Biochemist: The target is a YecA family protein from Spongiibacteraceae: MEFTHFDKEQEQSLRERLARLHSHEAVLSYPQLQGFLFALACSPETIRPSEWFDLIWLNDEPQFDNEQEARSFYRQVVALSEHIADMARQRRFLPFSARYSELWQQELSQWCEGLLMGHHYLEDLWMIAIDDLNDQTVIENVDTALSLASTFADVINAQQLSFEEGMELTDDHLPEAYDLFWKVLGTYASVARLWAEGAWDFDAEQLFLALEPVGHEEACPCGSGEVFSKCCLH

The starting binder is: SKTKRQIHAELYTEVAMSDNPRETLKRHIRNFKAAFEENGASTEVNDRLLDYVDEYYVTLDQAGLILMYLVGQLHKILQ

Structure prediction before any mutation:
């Protein structure tokens, strides 16, 4: 098993750099960046850092003191992204404990905001992957993951909406919801692999069933209104 | 090395852009048949597909599905 070396010193350094930049509303917060990078690590197709890096800026890229500082920051963010991908492969999806705690509810909210932002960037790709997979369990689990991310992004709002819908989402339900979130994030993190494997794995019986031929005596698919055998078939 | 998706896209484009899509598709099916034979795999499905393409009008979507199947099967055979 191979682990990236994104140690506590590197984390603290990046947290401090992001905190300074975030206080000027220039960049995502550290928990938001973690969630954003998790969504990218789970992308149905691999996205290069050069394609997503500039999405971390809330406004224009800030002026760095020099080119070396800018490259150093870029390398730190890429190192974090690699670390997050490694953790996801080990089924460590969240940077929080396995048991829900209100002590980091704000950080979880920011993480979920980042996840939803990254997912939205990849929305068209996700729609293609989900449609091709055509697996109801996968679809439901991915939808549940996104719904729970929305819930934890703004718990108060989610609780208000649940009352309006005749359901009651109380603080007592949050630990169970978090356990479910961890579980369905496993499916979310698996879609890229499932899509690469499953889209190509069907047998001959399934193929011929899907080929639904136009019968010679059926209406021609060209829309002429003539029988196929007397129109486009010949 | 090309992925399954890249190979499929190339073959599909050849059919879609061909002056004679039916014959281009049949050529691909025969090429896969030869590859299956070379690797000791059954070619019964390839023969059935050639018969299908001869008997029925095959839309581009159906051609894409046929090619997807054949690419996937060859990938499994070559592993």
């Amino acid at each position: 098993m191979e682990f990236t070396h994104f140690d506590k010193e590197q984390e603290q350094s990046l947290r401090e750099r992001l905190a300074r930049l975030h206080s000027h509303e220039a960049v995502l917060s550290y928990p938001q960046l973690q969630g954003f990078l998790f969504a990218l690590a789970c992308s149905p197709e691999t996205i290069r850092p050069s394609e997503w890096f500039d999405l971390i800026w809330l406004n224009d890229e800030p002026q760095f003191d020099n080119e070396q500082e800018a490259r150093s920051f870029y390398r730190q963010v890429v190192a974090l992204s690699e670390h997050i991908a490694d953790m996801a492969r080990q089924r460590r999806f969240l940077p929080f404990s396995a048991r829900y705690s209100e002590l980091w509810q704000q950080e979880l909210s920011q993480w979920c905001e980042g996840l939803l932002m990254g997912h939205h960037y990849l929305e068209d790709l996700w729609m293609i992957a989900i449609d091709d997979l055509n697996d109801q369990t996968v679809i439901e689990n991915v939808d549940t993951a996104l719904s729970l991310a929305s819930t934890f992004a703004d718990v108060i709002n989610a609780q208000q909406l649940s009352f309006e819908e005749g359901m009651e989402l109380t603080d007592d339900h949050l630990p169970e919801a978090y356990d479910l979130f961890w579980k369905v994030l496993g499916t979310y993190a698996s879609v890229a692999r499932l899509w690469a494997e499953g889209a190509w794995d069907f047998d001959a019986e399934q193929l011929f069933l899907a080929l639904e031929p136009v019968g010679h005596e059926e209406a021609c698919p060209c829309g002429s209104g003539e029988v196929f055998s007397k129109c486009c078939l010949h | 090395s090309k992925t399954k998706r890249q190979i499929h896209a190339e073959l599909y484009t050849e059919v879609a852009m061909s002056d004679n899509p039916r014959e281009t598709l049949k050529r691909h099916i025969r090429n896969f048949k030869a590859a299956f034979e070379e690797n000791g795999a059954s070619t019964e499905v390839n023969d059935r597909l050639l018969d299908y393409v001869d008997e029925y009008y095959v839309t581009l979507d159906q051609a894409g599905l046929i090619l997807m199947y054949l690419v996937g099967q060859l990938h499994k055979i070559l592993q």

All structures and outcomes here are computed predictions, untested by experiment.

What happens when the binder takes alanine 9 to isoleucine, threonine 13 to isoleucine, methionine 17 to glutamine and methionine 68 to glutamine?

Structural biologist: This mutant ranks higher and becomes the current lead. Positions 9 and 13 start without stable contacts; now Ile9 meets target Asp135 and Leu194, and Ile13 meets target Thr137. Gln17 only grazes the surface, while Gln68 keeps target Trp200 and Phe202 but leaves Ala199. The binder shifts, and its Arg5 gains salt bridges to target Asp132 and Glu197. Added hydrophobic packing may help, though no replacement can be credited alone.

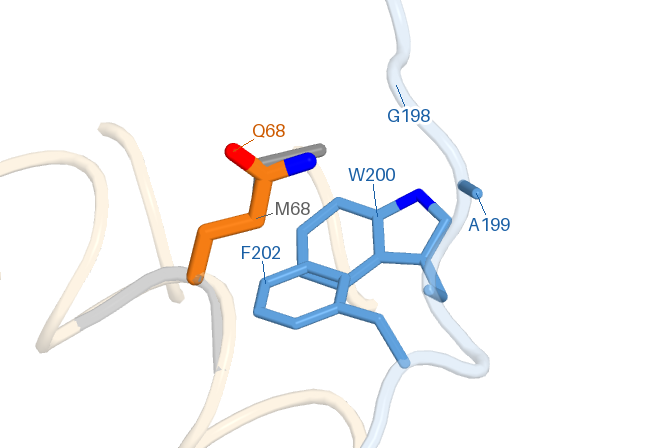
Methionine 68 to glutamine near target Trp200 and Phe202, with the old binder overlaid on the new pose (old side chain gray, new orange, target blue). Dashes in these pictures mark polar contacts in a single prediction; the text goes by what most predictions agree on, which may be fewer bonds.

Biochemist: What about alanine 16 to glutamate, in the first helix?

Structural biologist: It is predicted to be helpful and is carried forward. The backbone hydrogen bond to target Arg91 remains, while the longer, acidic side chain adds a salt bridge to that arginine and rests against target Gly186. Both additions plausibly contribute.

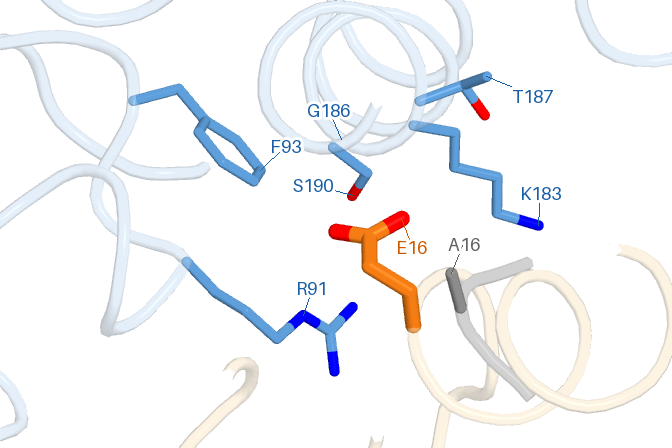
Alanine 16 to glutamate, with target Arg91, Gly186 and Thr187.

Biochemist: And glutamate 16 to tyrosine?

Structural biologist: That ranks lower, so glutamate stays. The ring lies against target Gly186 and Thr187, but the hydrogen bond and salt bridge to Arg91 disappear. Aromatic packing seems a poor substitute for polar bonding here.

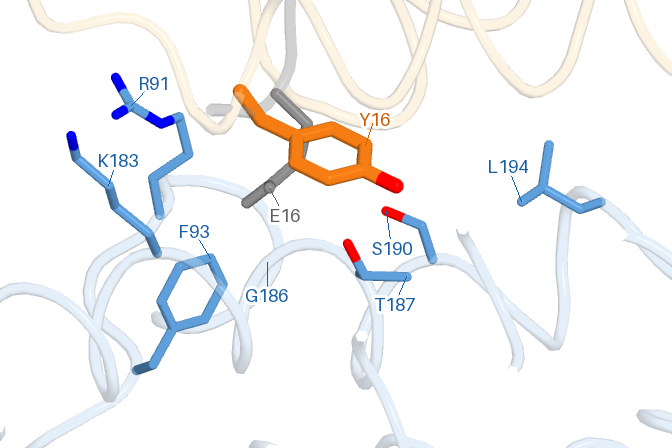
Glutamate 16 to tyrosine, with target Arg91, Gly186 and Thr187.

Biochemist: How about arginine 5 to asparagine, aspartate 19 to glutamine, leucine 49 to isoleucine and tyrosine 57 to lysine?

Structural biologist: Together they are predicted to be harmless but no improvement, so the current lead stands. Asn5 trades arginine's salt bridges for contact with target Trp200, and Gln19 loses a faint contact with target Lys183. Ile49 still covers target Leu207 and Phe208, while Lys57 moves from target Pro221 and Phe228 to Cys232. New contacts from binder Val58 and Leu60 to target Leu233 may offset the losses.

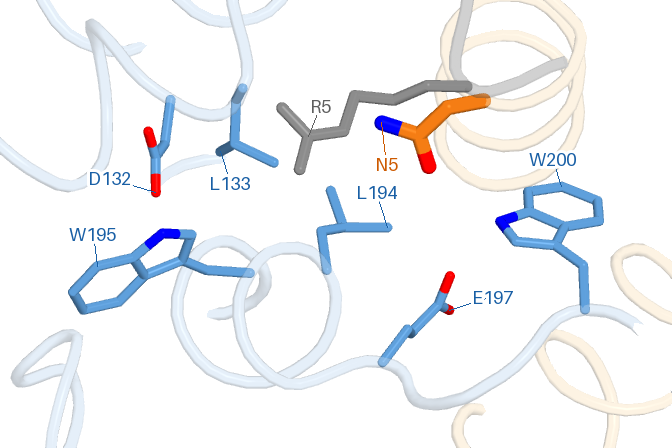
Arginine 5 to asparagine, with target Asp132, Glu197 and Trp200.

Biochemist: What do glutamine 17 to histidine and tyrosine 52 to arginine give?

Structural biologist: A far poorer predicted binder, which is set aside. In the current lead, Gln17 hydrogen-bonds to target Thr187 and the Lys183 backbone; histidine merely leans on Lys183. Arg52 keeps tyrosine's contact with target Leu211 and adds a bond to its backbone, but binder Glu16 loses its backbone bond to target Arg91. The first helix's losses may outweigh that gain.

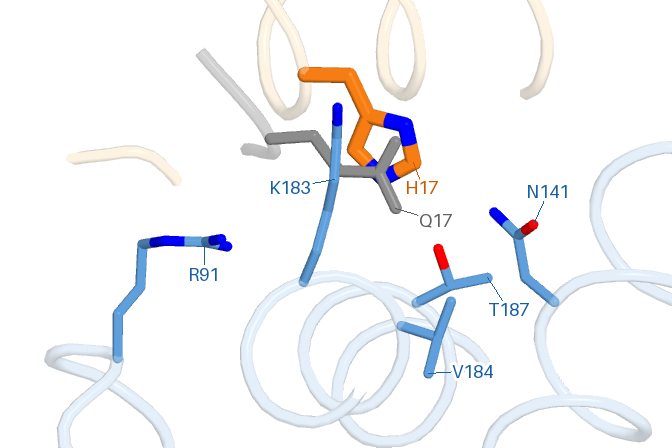
Glutamine 17 to histidine, with target Lys183 and Thr187.

Biochemist: And tyrosine 12 to phenylalanine with isoleucine 66 to threonine?

Structural biologist: The mutant ranks about the same and is not adopted. Without the hydroxyl, Phe12 cannot hydrogen-bond to target Ser190, but it still lies against Ser190, Arg193 and Leu194. The smaller Thr66 loosens contact with target Leu211. Binder Glu16 also exchanges its salt bridge for a hydrogen bond to target Thr187, so that bridge appears dispensable.

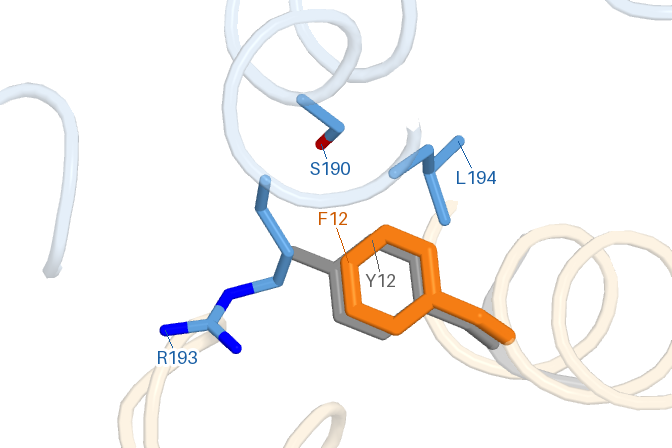
Tyrosine 12 to phenylalanine, with target Ser190, Arg193 and Leu194.

Biochemist: In the fourth helix, what about glutamine 62 to asparagine and glycine 72 to serine?

Structural biologist: The calculation favors this pair, making it the current lead. Asn62 stays against target Leu211 but gives up glutamine's bond to the Glu212 backbone. Where glycine hardly reaches target Trp200, Ser72 touches it and hydrogen-bonds to its backbone. That is a plausible source of the gain, although serine is not assessed alone.

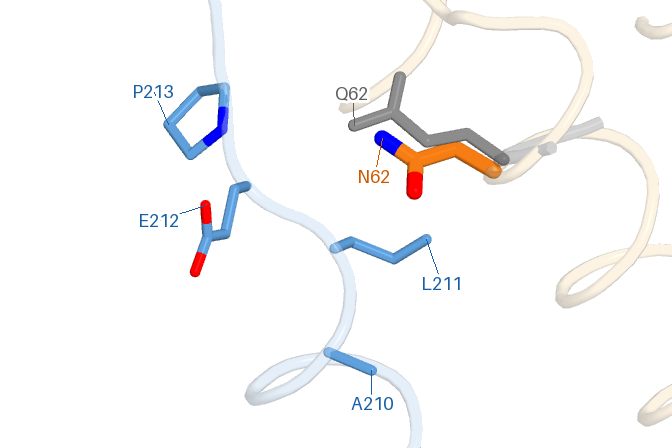
Glutamine 62 to asparagine, with target Leu211 and Glu212.

Biochemist: How does aspartate 61 to asparagine fare?

Structural biologist: It is expected to hurt, so aspartate stays. Asp61 meets target Arg193 through packing, a backbone hydrogen bond and a salt bridge; Asn61 offers only hydrogen bonding. Because the side chains are nearly the same size, the missing charge is the likely cause.

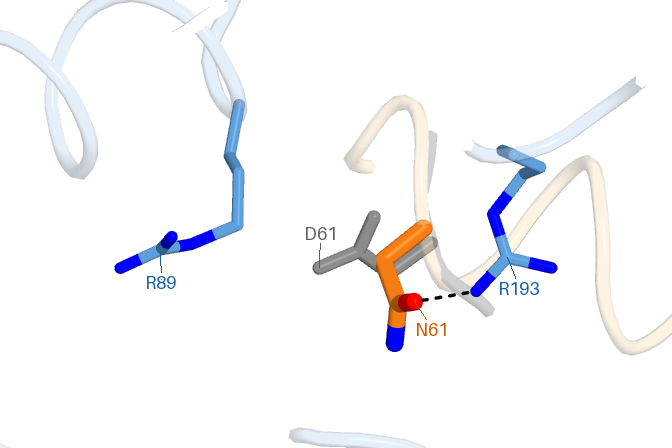
Aspartate 61 to asparagine, with target Arg89 and Arg193.

Biochemist: And arginine 22 to phenylalanine with leucine 49 to methionine?

Structural biologist: This mutant ranks lower and is dropped. Phe22, in the second helix, loses arginine's hydrogen bond to target His216 and finds no lasting partner. Met49, in the third, only brushes target Leu207 and Phe208, where branched leucine sits snugly. Either loss could matter.

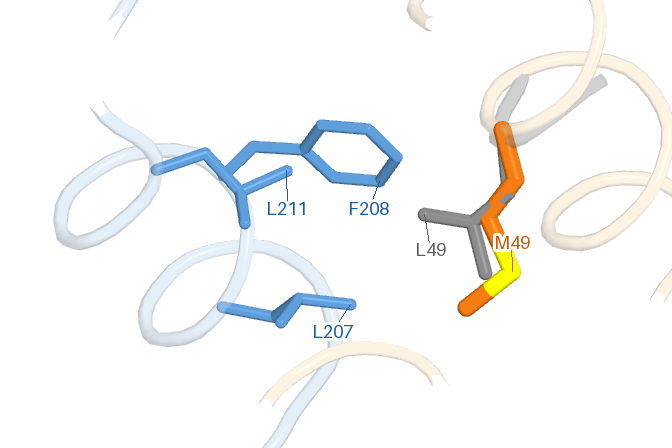
Leucine 49 to methionine, with target Leu207, Phe208 and Leu211.

Biochemist: What about leucine 65 to arginine and tyrosine 69 to leucine?

Structural biologist: They are strongly disfavored by the calculation, and neither is kept. Leu69 retains tyrosine's partners, target Phe202, Asp203, Ala204 and Leu207. Leu65 lightly touches target Arg193, Phe202, Leu207 and Ala210, whereas Arg65 settles against Leu207. A positive charge in that largely hydrophobic patch may be costly, as may losing the ring at 69.

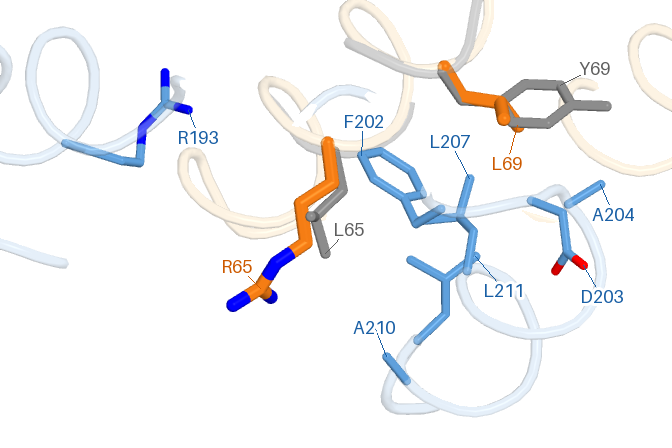
Leucine 65 to arginine and tyrosine 69 to leucine, with target Arg193, Phe202 and Leu207.

Biochemist: And glutamine 17 to aspartate with proline 21 to leucine?

Structural biologist: The pair ranks far lower and is discarded. Gln17 hydrogen-bonds to target Asn141 and Thr187 in the current lead, while Pro21 has no regular partner. The mutant cannot be placed reliably on the target, so there are no new contacts to explain the drop.

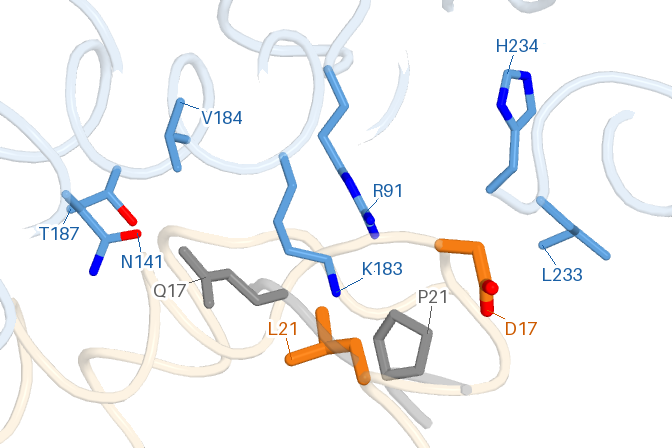
Glutamine 17 to aspartate and proline 21 to leucine, overlaid on the earlier pose near target Arg91, Asn141 and Thr187.

Biochemist: What comes of glutamine 6 to asparagine, isoleucine 66 to lysine, glutamine 68 to phenylalanine and glutamine 73 to methionine?

Structural biologist: A much poorer predicted binder, so the current lead holds. There, Gln6 and Gln68 bond to the target backbone at Asn134 and Ala199, Ile66 meets target Leu211, and Gln73 skims target Phe202. Phenylalanine's side chain cannot make such a bond, and lysine brings charge to a hydrophobic contact, but with the mutant's placement uncertain, these are only possible causes.

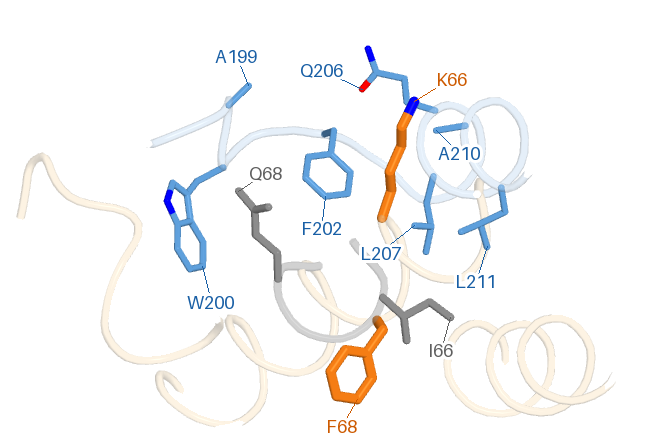
Glutamine 68 to phenylalanine and isoleucine 66 to lysine, overlaid on the earlier pose near target Ala199, Trp200 and Leu211.

Biochemist: How about tyrosine 69 to methionine alone?

Structural biologist: That replacement is predicted to be harmful, and tyrosine stays. Methionine keeps target Phe202 and Leu207 but loses Asp203 and Ala204. The broad ring probably covers this surface better than a slender chain can.

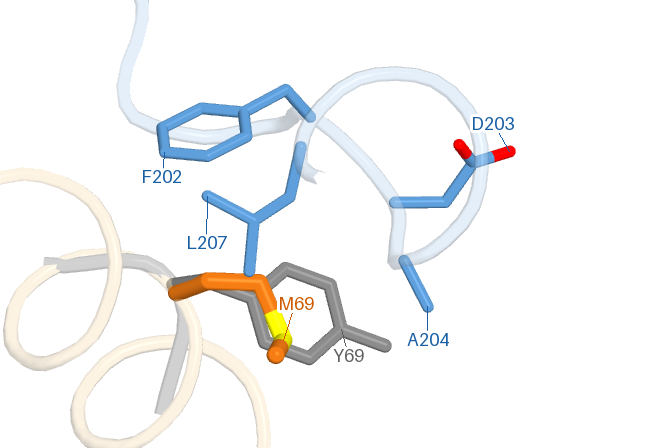
Tyrosine 69 to methionine, with target Phe202, Asp203, Ala204 and Leu207.

Biochemist: And proline 21 to serine with leucine 49 to tyrosine?

Structural biologist: They are expected to hurt badly and are left behind. Pro21 has no stable contact to lose, whereas Leu49 fits against target Leu207 and Phe208. Tyrosine may be too bulky there, but no dependable bound structure emerges to confirm it, and removing proline could also matter.

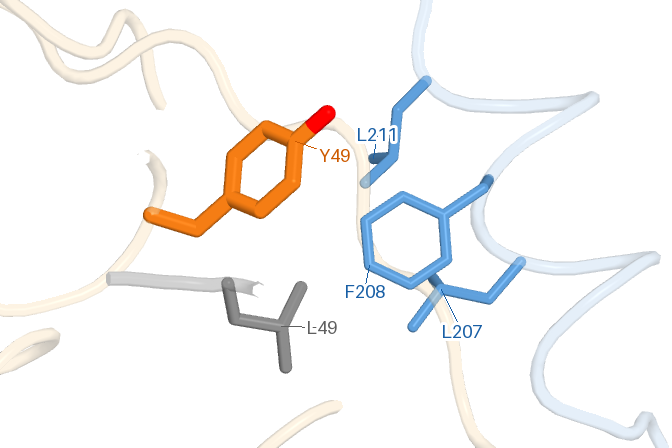
Leucine 49 to tyrosine, overlaid on the earlier pose near target Leu207, Phe208 and Leu211.

Biochemist: What about arginine 5 to glutamine and glutamine 6 to lysine?

Structural biologist: The calculation disfavors them, leaving the current lead unchanged. Arg5's salt bridge to target Asp132 and bond to the Trp195 backbone give way to glancing contacts, and Lys6 loses the bond to target Asn134. Those losses may add up, though the earlier Asn5 mutant suggests that arginine is not essential in every setting.

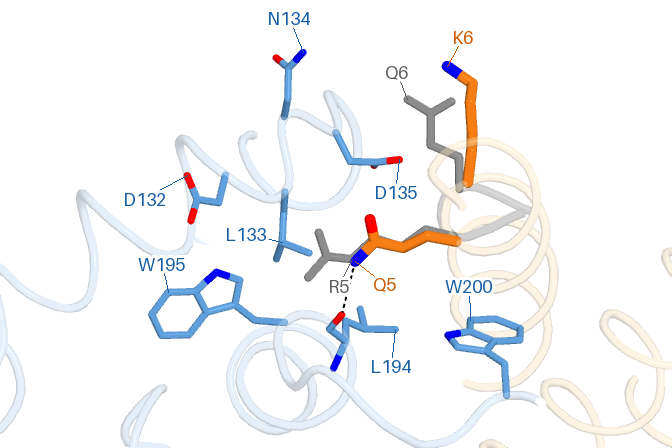
Arginine 5 to glutamine and glutamine 6 to lysine, with target Asp132, Asn134 and Trp195.

Biochemist: And glutamate 16 to threonine with aspartate 61 to tyrosine?

Structural biologist: This mutant ranks far lower and is not retained. It removes Glu16, which bonds to target Arg91 and Thr187, and Asp61, which pairs with target Arg193. Its own contacts are too uncertain to read, but the result agrees with the single replacements at both positions.

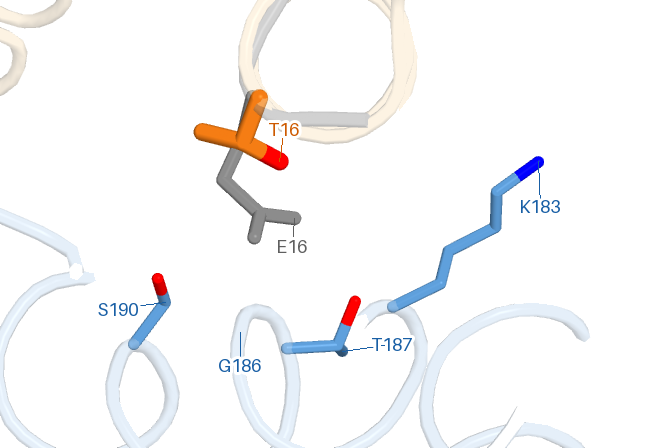
Glutamate 16 to threonine, overlaid on the earlier pose near target Gly186 and Thr187.

Biochemist: What do tyrosine 12 to leucine and histidine 75 to glutamate give?

Structural biologist: A better predicted binder, which becomes the current lead. Leu12 keeps target Leu194 while giving up Ser190 and Arg193, and position 75 has no steady partner before or after. Those contacts do not explain the gain. It may arise elsewhere: binder His8 now hydrogen-bonds to target Glu197, binder Ile13 reaches target Thr187, and binder Asp19 forms a salt bridge with target Lys183.

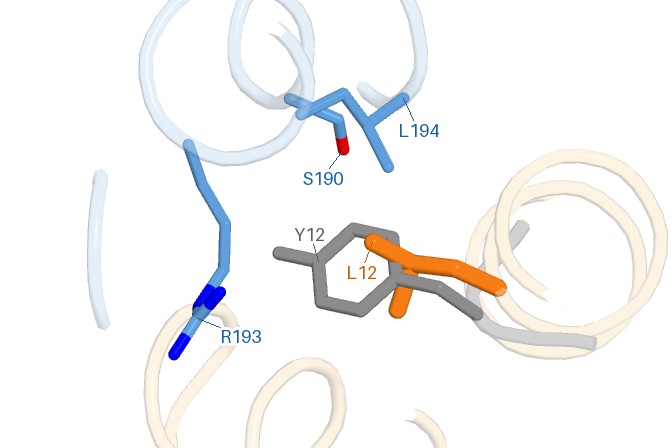
Tyrosine 12 to leucine, with target Ser190, Arg193 and Leu194.

Biochemist: And asparagine 62 to glutamine with glycine 64 to alanine?

Structural biologist: The pair is predicted to be very harmful and is not kept. Gln62 holds on to target Leu211 and adds bonds to the backbone there and at Glu212. Ala64 loses glycine's slight contact with target Arg193, and binder Glu16 loses its salt bridge to target Arg91. The added methyl might disturb how the helix sits, but the local contacts do not account for so large a drop.

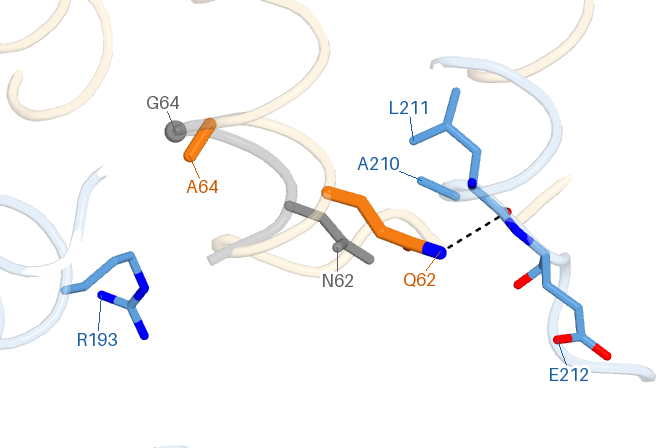
Asparagine 62 to glutamine and glycine 64 to alanine, with target Arg193, Leu211 and Glu212.

Biochemist: Which design ranks highest overall?

Structural biologist: The one carrying Ile9, Leu12, Ile13, Glu16, Gln17, Asn62, Gln68, Ser72 and Glu75. It ranks far above the start, and its interface is confidently predicted. Its sequence is: SKTKRQIHIELLIEVEQSDNPRETLKRHIRNFKAAFEENGASTEVNDRLLDYVDEYYVTLDNAGLILQYLVSQLEKILQ

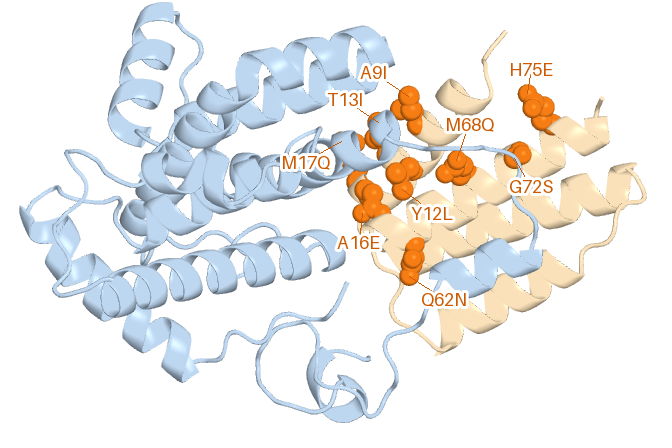
The final complex, with the target pale blue, the binder pale orange and side chains that differ from the start as orange spheres.

Biochemist: So what does this target want from a binder?

Structural biologist: The predictions favor hydrophobic packing flanked by polar contacts. On the binder, that means a branched aliphatic residue at 49 against target Leu207 and Phe208, leucine at 65 and tyrosine at 69 against target Phe202 and Leu207, and aliphatic residues at 9, 12 and 13 near target Leu194 and Thr137.

They also favor acidic side chains at 16 and 61, near target Arg91 and Arg193, and hydrogen bonding from Gln17 to target Thr187 and from Ser72 to target Trp200. Arg5 complements target Asp132 but seems more negotiable.

They disfavor removing those acids or the ring at 69, which single replacements show most directly. From combined replacements, and so less certainly, they also discourage positive charge at 65 or 66, methionine or tyrosine at 49, histidine or aspartate at 17, and enlarging Asn62 and Gly64 together.